# Mutating a minibinder against a MerR-type helix-turn-helix protein

An arginine projects from a helix of the target, an HTH merR-type domain-containing protein from Actinomycetes, and meets acidic side chains of a 68-residue minibinder. Histidines lie beside it, and the site continues across a mix of polar, charged and aliphatic residues. All structures and outcomes here are computed, and none has been measured.

Target sequence: MKIGDAAATLGIAAHVLRHWESLGLLVPARSSSGHRNYDDQTLDHARMIRTLQRAGLSLDQIRRIARGDHDDKTALIDGKRAEIHDRVELLRAADRFLAHIVTCRHAVLADCPDCAHFLTHQYRPDRTVVAGAEAAMQQ

Starting binder sequence: SERLERLKEKYQDRIEDIKEEILENHPLADESRVKNLAKDHREAIEHIEDEEELKDMKGYEEELKELV

Modelled complex:
């Protein structure tokens, strides 16, 4: 199919598909007239790129995965998973703090040990993530 | 055209401004994902071929704001 029909089918703007081609991420066939021809395999490659983007990878990282050897792929993916894990723990800590606020009966939140703990760590996300990870592992 | 190139630059600058606003004002936002998406959007804008495709710019701003 032509790029316009591919864009409609994929829900991806045609200029985005041209950008991905310029990066070497997509290699659609060319017709005798020079038009791009998106076959089913090219559509599946585009869907994979979008899925990887939705998992939080940059186009540069996706290109490195496509061009790298097995060790390069593993290192990039493991790094992204570690980054995602750290964000999950940060968000879990924030969720636990907010749940405590709902049930806390102290007149001043700073007088509550749990609220005080979060106040010292919320503005240092890396320290809060470590503390939240330890608590989550025990629960 | 020169008009199209000026509009593309305008939208690239807008994307950069939205990125900087998010990073300054939303400390729980996913910093690396915001930076990566803004870069990818600014680069994709170079591949716009006519003004009709500029309608896609609203989607770029919405995608960035959804990361907050």

That arginine, Arg18, forms salt bridges with binder Glu49 and Glu53. The binder's second helix runs from target Glu83 past Gly56 and Leu59 to His19, its third helix covers target His15, and the loop before the second helix meets target Arg87. Each trial is compared with the reference, the best design so far, which is initially the starting binder.

## Trial 1: leucine 28 to methionine, alanine 29 to asparagine

Changing leucine 28 to methionine and alanine 29 to asparagine is expected to reduce affinity. In the reference, these loop residues hydrogen-bond through their backbones to target Arg87, and Leu28 rests against target Leu90. Neither replacement keeps a stable contact, and binder Ser32 loses its bond to target Glu83. New contacts from the second helix to target Gln53 and Gly56 do not compensate. The loss of backbone bonds suggests a shifted loop, though either mutation could be responsible.

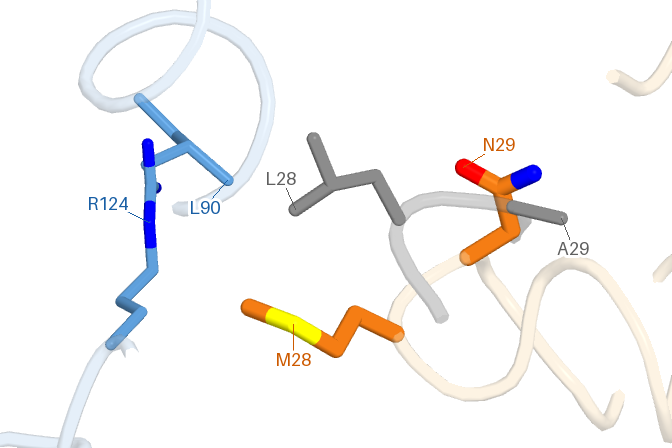
Leucine 28 to methionine and alanine 29 to asparagine near target Leu90 and Arg124, with old side chains gray, new ones orange and target residues blue. In every panel, a dashed line is a polar contact in that particular model; the text counts only contacts that most of the models share.

## Trial 2: arginine 33 to tyrosine, isoleucine 48 to histidine

With arginine 33 changed to tyrosine and isoleucine 48 to histidine, the design ranks far lower. Arg33, on the second helix, normally bonds to the backbone of target Arg54 and lies against Gly56, while binder Ile48, in the following loop, touches target His15. The variant cannot be placed reliably on the target, so its contacts cannot show which mutation is at fault.

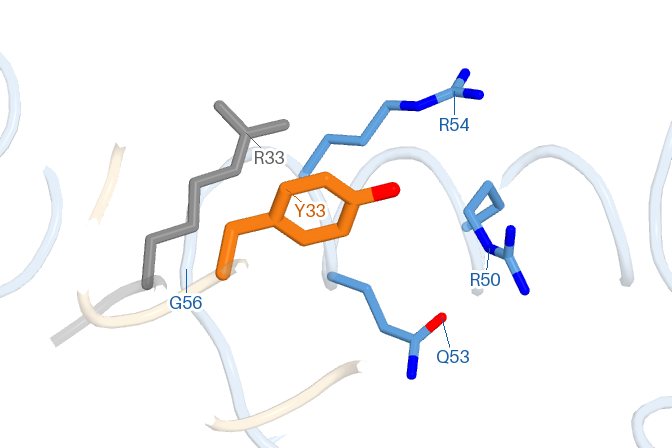
Arginine 33 to tyrosine, with target Arg50, Gln53, Arg54 and Gly56.

## Trial 3: aspartate 40 to leucine

The modelled interaction gets weaker on changing aspartate 40 to leucine. From the middle of the second helix, the aspartate touches target Leu59 and hydrogen-bonds to its backbone. Leucine lies against target Leu59 and Gln53, and neighboring binder residues gain contact with target Val16 and His19, but the hydrogen bond is gone. The added packing seems a poor exchange for satisfying a polar backbone group.

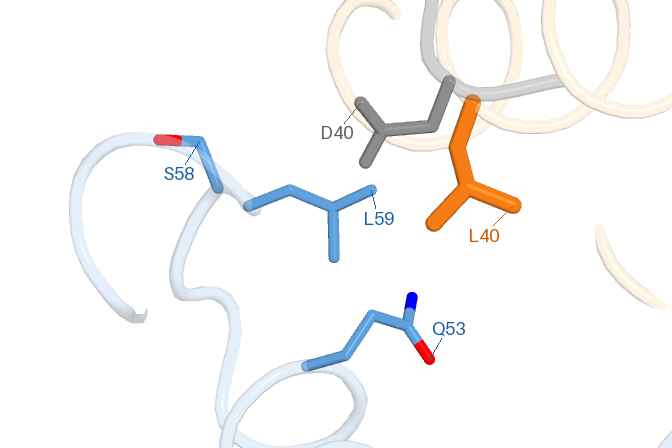
Aspartate 40 to leucine, with target Gln53, Ser58 and Leu59.

## Trial 4: arginine 33 to methionine, glutamate 53 to leucine

Mutating arginine 33 to methionine and glutamate 53 to leucine is strongly disfavored by the calculation. Neither hydrophobic side chain can supply the original polar interaction, a bond to the backbone of target Arg54 in the first case and a salt bridge from the third helix to target Arg18 in the second. No dependable arrangement of the complex emerges, and the two effects cannot be separated.

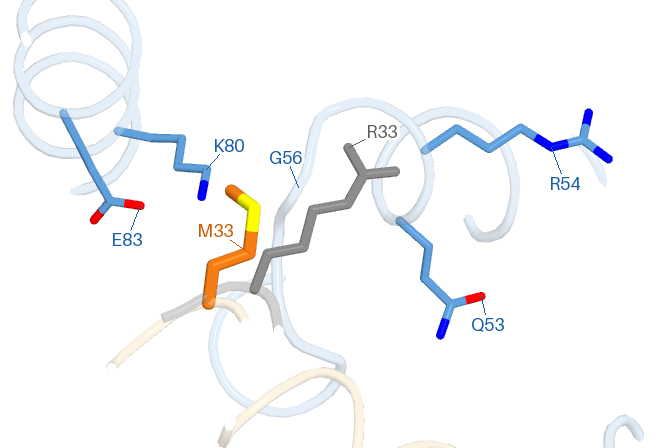
Arginine 33 to methionine, laid onto the earlier design's pose, with target Gln53, Arg54, Gly56, Lys80 and Glu83.

## Trial 5: glutamate 53 to glutamine

Changing glutamate 53 to glutamine is predicted to be very harmful. The amide still hydrogen-bonds to target Arg18, and binder Asp40 gains a bond to target Gln53, but the salt bridge disappears. Because glutamine has nearly the shape of glutamate, the result points to the negative charge as the important property.

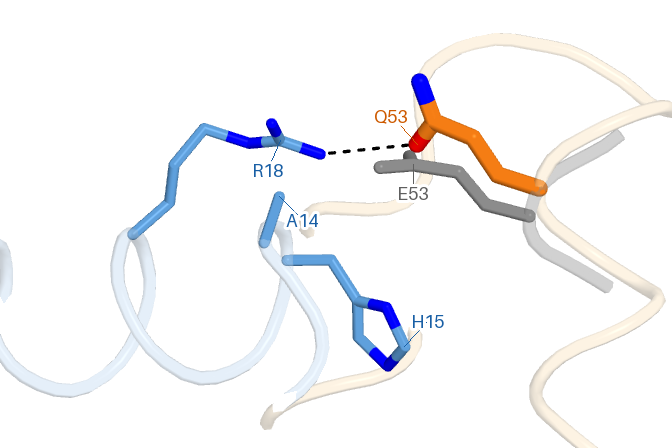
Glutamate 53 to glutamine, with target Ala14, His15 and Arg18.

## Trial 6: aspartate 30 to isoleucine

The mutation of aspartate 30 to isoleucine is expected to reduce affinity sharply. This loop aspartate lies close to the like charge of target Glu83, but it also forms a salt bridge with target Arg87. Isoleucine removes the charge behind both effects and leaves the binder's placement uncertain. The attraction plausibly outweighs the repulsion, although a branched hydrophobic residue might also disturb the loop.

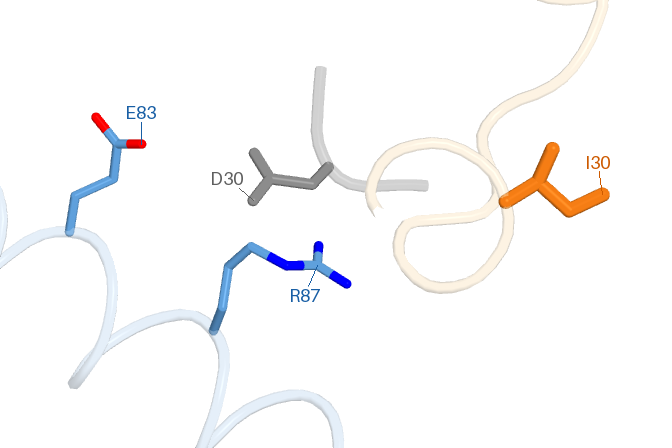
Aspartate 30 to isoleucine, laid onto the earlier design's pose, with target Glu83 and Arg87.

## Trial 7: glutamate 49 to alanine

Trimming glutamate 49 to alanine gives a design that ranks lower. The glutamate reaches from the loop between the second and third helices to lie along target Arg18 and pair with its charge, whereas alanine only grazes it. Binder Asp40 again gains a bond to target Gln53. The penalty is smaller than for neutralizing binder Glu53, suggesting that Glu49 is the arginine's secondary partner.

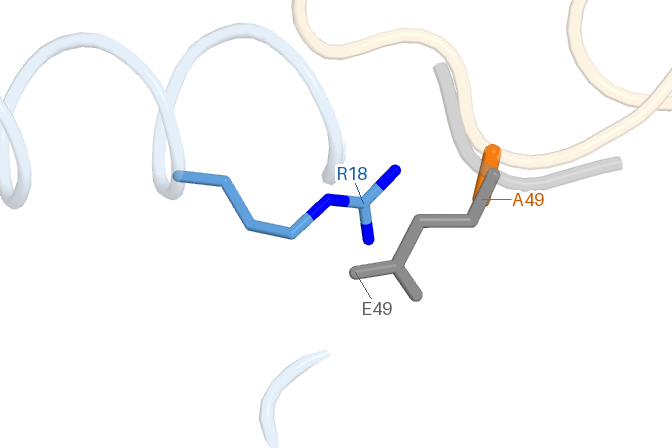
Glutamate 49 to alanine, with target Arg18.

## Trial 8: glutamate 53 to aspartate

Shortening glutamate 53 to aspartate makes the modelled interaction much weaker. The charge that paired with target Arg18 remains, yet the complex has no well-defined geometry. Aspartate is shorter by one methylene group, so a reasonable inference is that the salt bridge requires reach as well as charge.

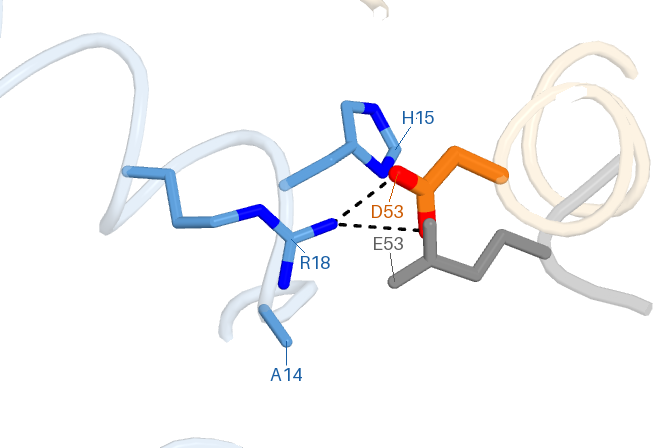
Glutamate 53 to aspartate, with target Ala14, His15 and Arg18.

## Trial 9: alanine 44 to leucine

The calculation heavily disfavors changing alanine 44 to leucine. The alanine's methyl group sits against target His19, where the second helix approaches the target closely. With leucine, no trustworthy binding mode is found. Crowding is a likely explanation, since a larger side chain could hold the surfaces apart.

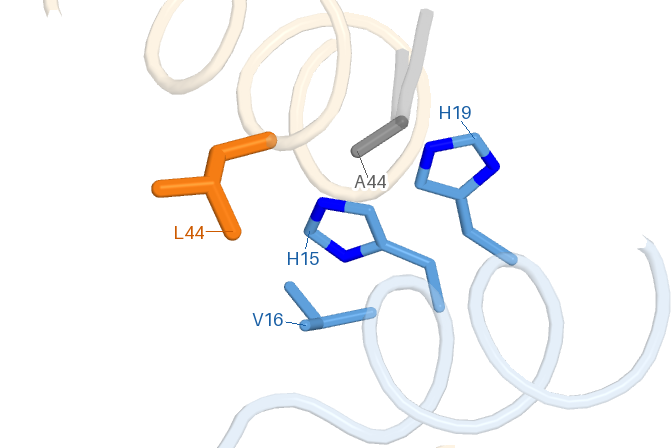
Alanine 44 to leucine, laid onto the earlier design's pose, with target His15, Val16 and His19.

## Trial 10: leucine 28 to alanine, glutamate 43 to aspartate

Changing leucine 28 to alanine and glutamate 43 to aspartate is predicted to be harmless but offers no clear gain, so the reference stays. Ala28 gives up contact with target Leu90 while keeping the backbone bond to target Arg87. Position 43, on the second helix, only brushes target His19 with either acid, and binder Asp40 gains a bond to target Gln53. Unless these effects offset one another, the backbone at position 28 appears to matter more than the leucine's packing.

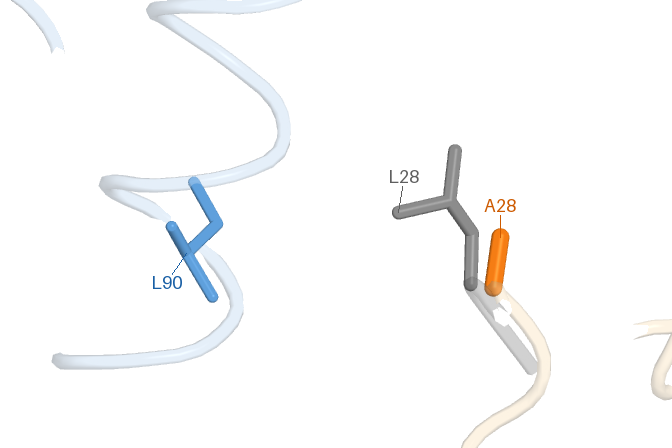
Leucine 28 to alanine, with target Leu90.

## Trial 11: glutamate 43 to isoleucine, glutamate 53 to aspartate

Combining glutamate 43 to isoleucine with glutamate 53 to aspartate ranks far lower. In the reference, Glu43 hardly meets target His19, while Glu53 pairs with target Arg18. The variant's position is too uncertain for its contacts to be read. Aspartate at position 53 fares similarly alone, so little can be learned about the isoleucine.

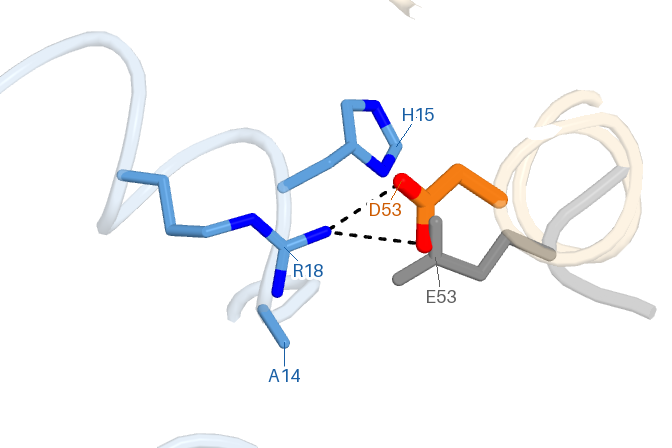
Glutamate 53 to aspartate, shown beside target Ala14, His15 and Arg18.

## Trial 12: arginine 33 to histidine, glutamate 43 to aspartate

Mutating arginine 33 to histidine and glutamate 43 to aspartate is expected to enhance affinity. Where the arginine bonds to the backbone of target Arg54, histidine bonds to that of target Gln53 and rests against Arg54 and Gly56. Nearby, binder Ser32 gains a hydrogen bond to target Lys80, binder Asn36 bonds to the backbone of target Gly56, and binder Leu37 meets target Gln53. Binder Asp43 remains at the fringe of target His19.

The compact imidazole may let this end of the helix seat more closely, although neither mutation is tested alone and the gain belongs to the pair. Both are carried forward in the new reference.

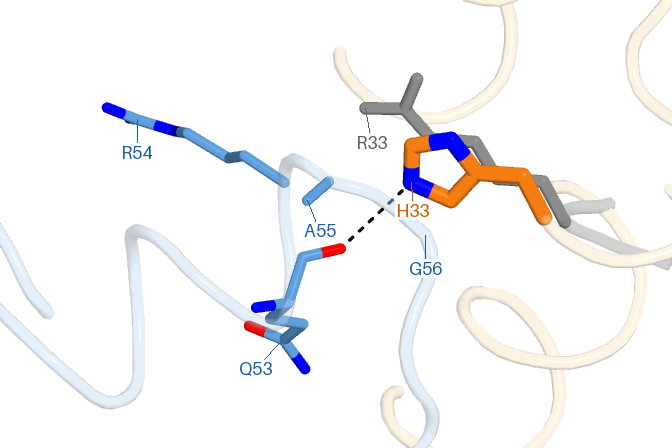
Arginine 33 to histidine, with target Gln53, Arg54, Ala55 and Gly56.

## Trial 13: glutamate 53 to glutamine

On the new reference, changing glutamate 53 to glutamine weakens the modelled interaction. The salt bridge to target Arg18 again becomes a hydrogen bond. Binder His47 also loses its packing against that arginine, and binder Leu28 loses a contact that the reference makes with target Tyr123. The penalty is milder than in trial 5, but the apparent preference for charge persists.

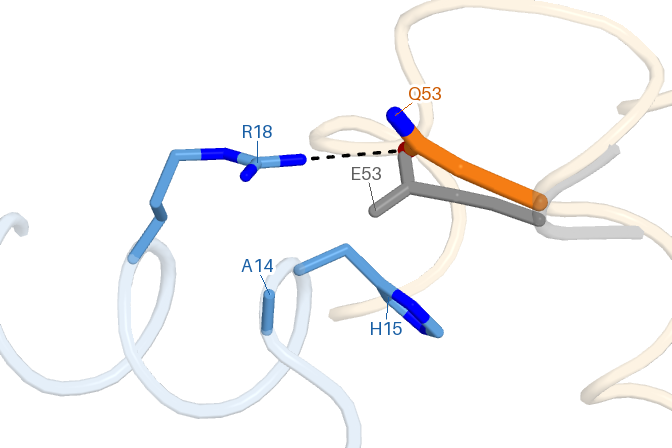
Glutamate 53 to glutamine, shown beside target Ala14, His15 and Arg18.

## Trial 14: glutamate 53 to isoleucine

A large drop in affinity is expected from changing glutamate 53 to isoleucine. The salt bridge to target Arg18 vanishes, and isoleucine finds no lasting partner. Binder His47 loses its contact with target His15 and its backbone bond to Arg18, while binder Leu28 parts from target Tyr123. These wider losses suggest that the glutamate helps to position the whole binder.

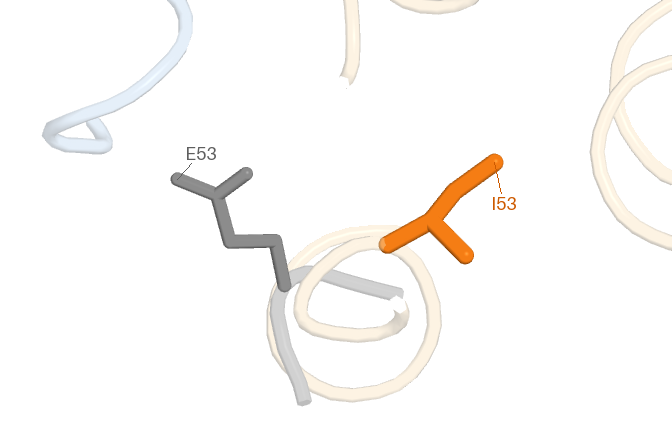
Glutamate 53 to isoleucine, with the old binder laid onto the new pose and no target residue near enough to be drawn.

## Trial 15: histidine 47 to phenylalanine

Changing histidine 47 to phenylalanine is favored by the calculation. At the end of the second helix, the histidine lies among target His15, Arg18 and His19 and hydrogen-bonds to His19 and Ser22. Phenylalanine forfeits those side-chain bonds but keeps the backbone bond to Arg18 and fits against all of these target residues, including Ser22. Elsewhere, binder Leu28 loses contact with target Tyr123.

A phenyl ring costs less to remove from water than an imidazole and may fill this spot better, which could outweigh the lost hydrogen bonds. The variant becomes the reference.

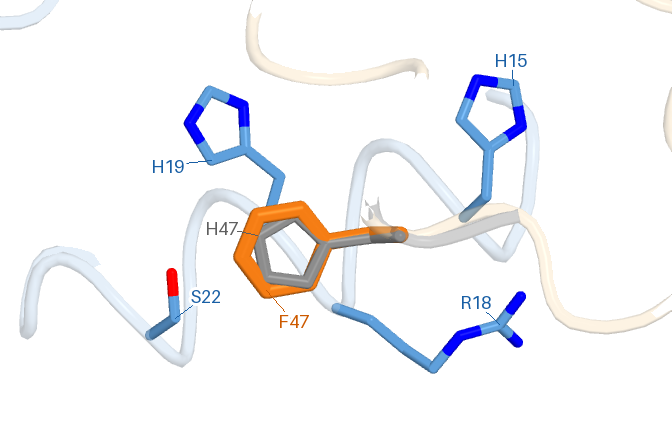
Histidine 47 to phenylalanine, with target His15, Arg18, His19 and Ser22.

## Trial 16: alanine 44 to glutamate

The mutation of alanine 44 to glutamate is predicted to be severely harmful. Glutamate keeps the contact with target His19 and reaches Val16, but binder Tyr60, on the third helix, no longer packs against target His15. Partly burying a charge may contribute, though the similar outcome with leucine suggests that size is the shared problem.

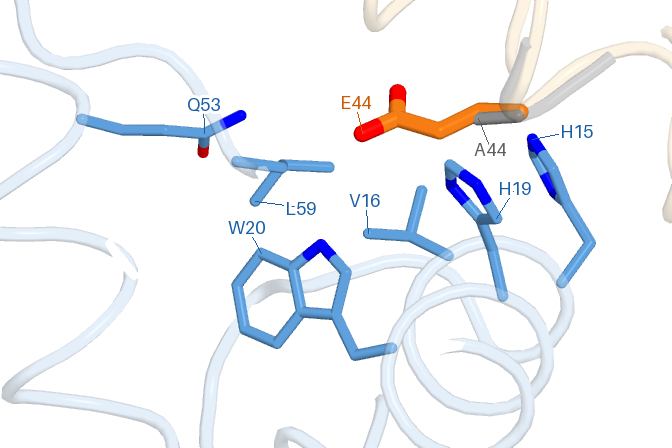
Alanine 44 to glutamate, with target His15, Val16, His19, Trp20, Gln53 and Leu59.

## What the target asks of a binder

The best design overall is that of trial 15, which ranks higher than the start. It carries arginine 33 to histidine, glutamate 43 to aspartate and histidine 47 to phenylalanine, and its interface is predicted with confidence.

Final binder sequence: SERLERLKEKYQDRIEDIKEEILENHPLADESHVKNLAKDHRDAIEFIEDEEELKDMKGYEEELKELV

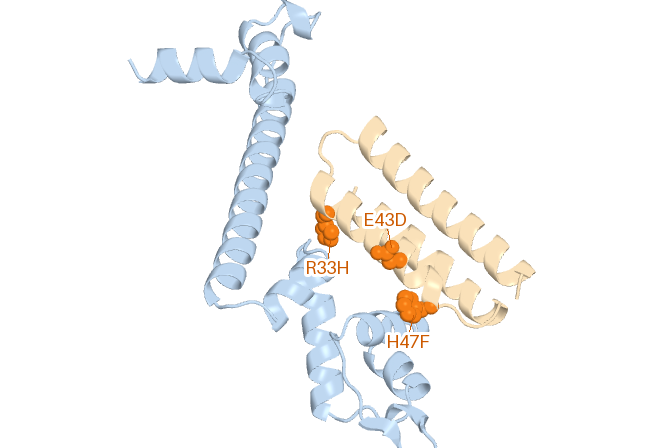
The final complex, with the target pale blue, the binder pale orange and the side chains that differ from the start as orange spheres.

The predictions favor acidic partners for the target's arginines. Target Arg18 is best served by glutamates at binder positions 49 and 53, and position 53 accepts none of the shorter, neutral or hydrophobic replacements tried. At target Arg87, they favor binder Asp30 and a loop whose backbone at positions 28 and 29 stays within bonding distance.

Along the binder's second helix, the calculation prefers histidine at 33, tested alongside aspartate at the peripheral position 43, and aspartate at 40. His33 and Asp40 both bond to the target's backbone. Beside target His19, it prefers a small alanine at 44 and a nonpolar aromatic ring at 47. Binder Ile48, Asp56 and Tyr60 also surround target His15, and binder Glu63 pairs with target Arg50, but their individual contributions are untested.

The predictions argue against adding bulk at position 44, dislodging the loop from target Arg87, and exchanging a well-paired carboxylate for a hydrophobic side chain, even when the exchange adds packing.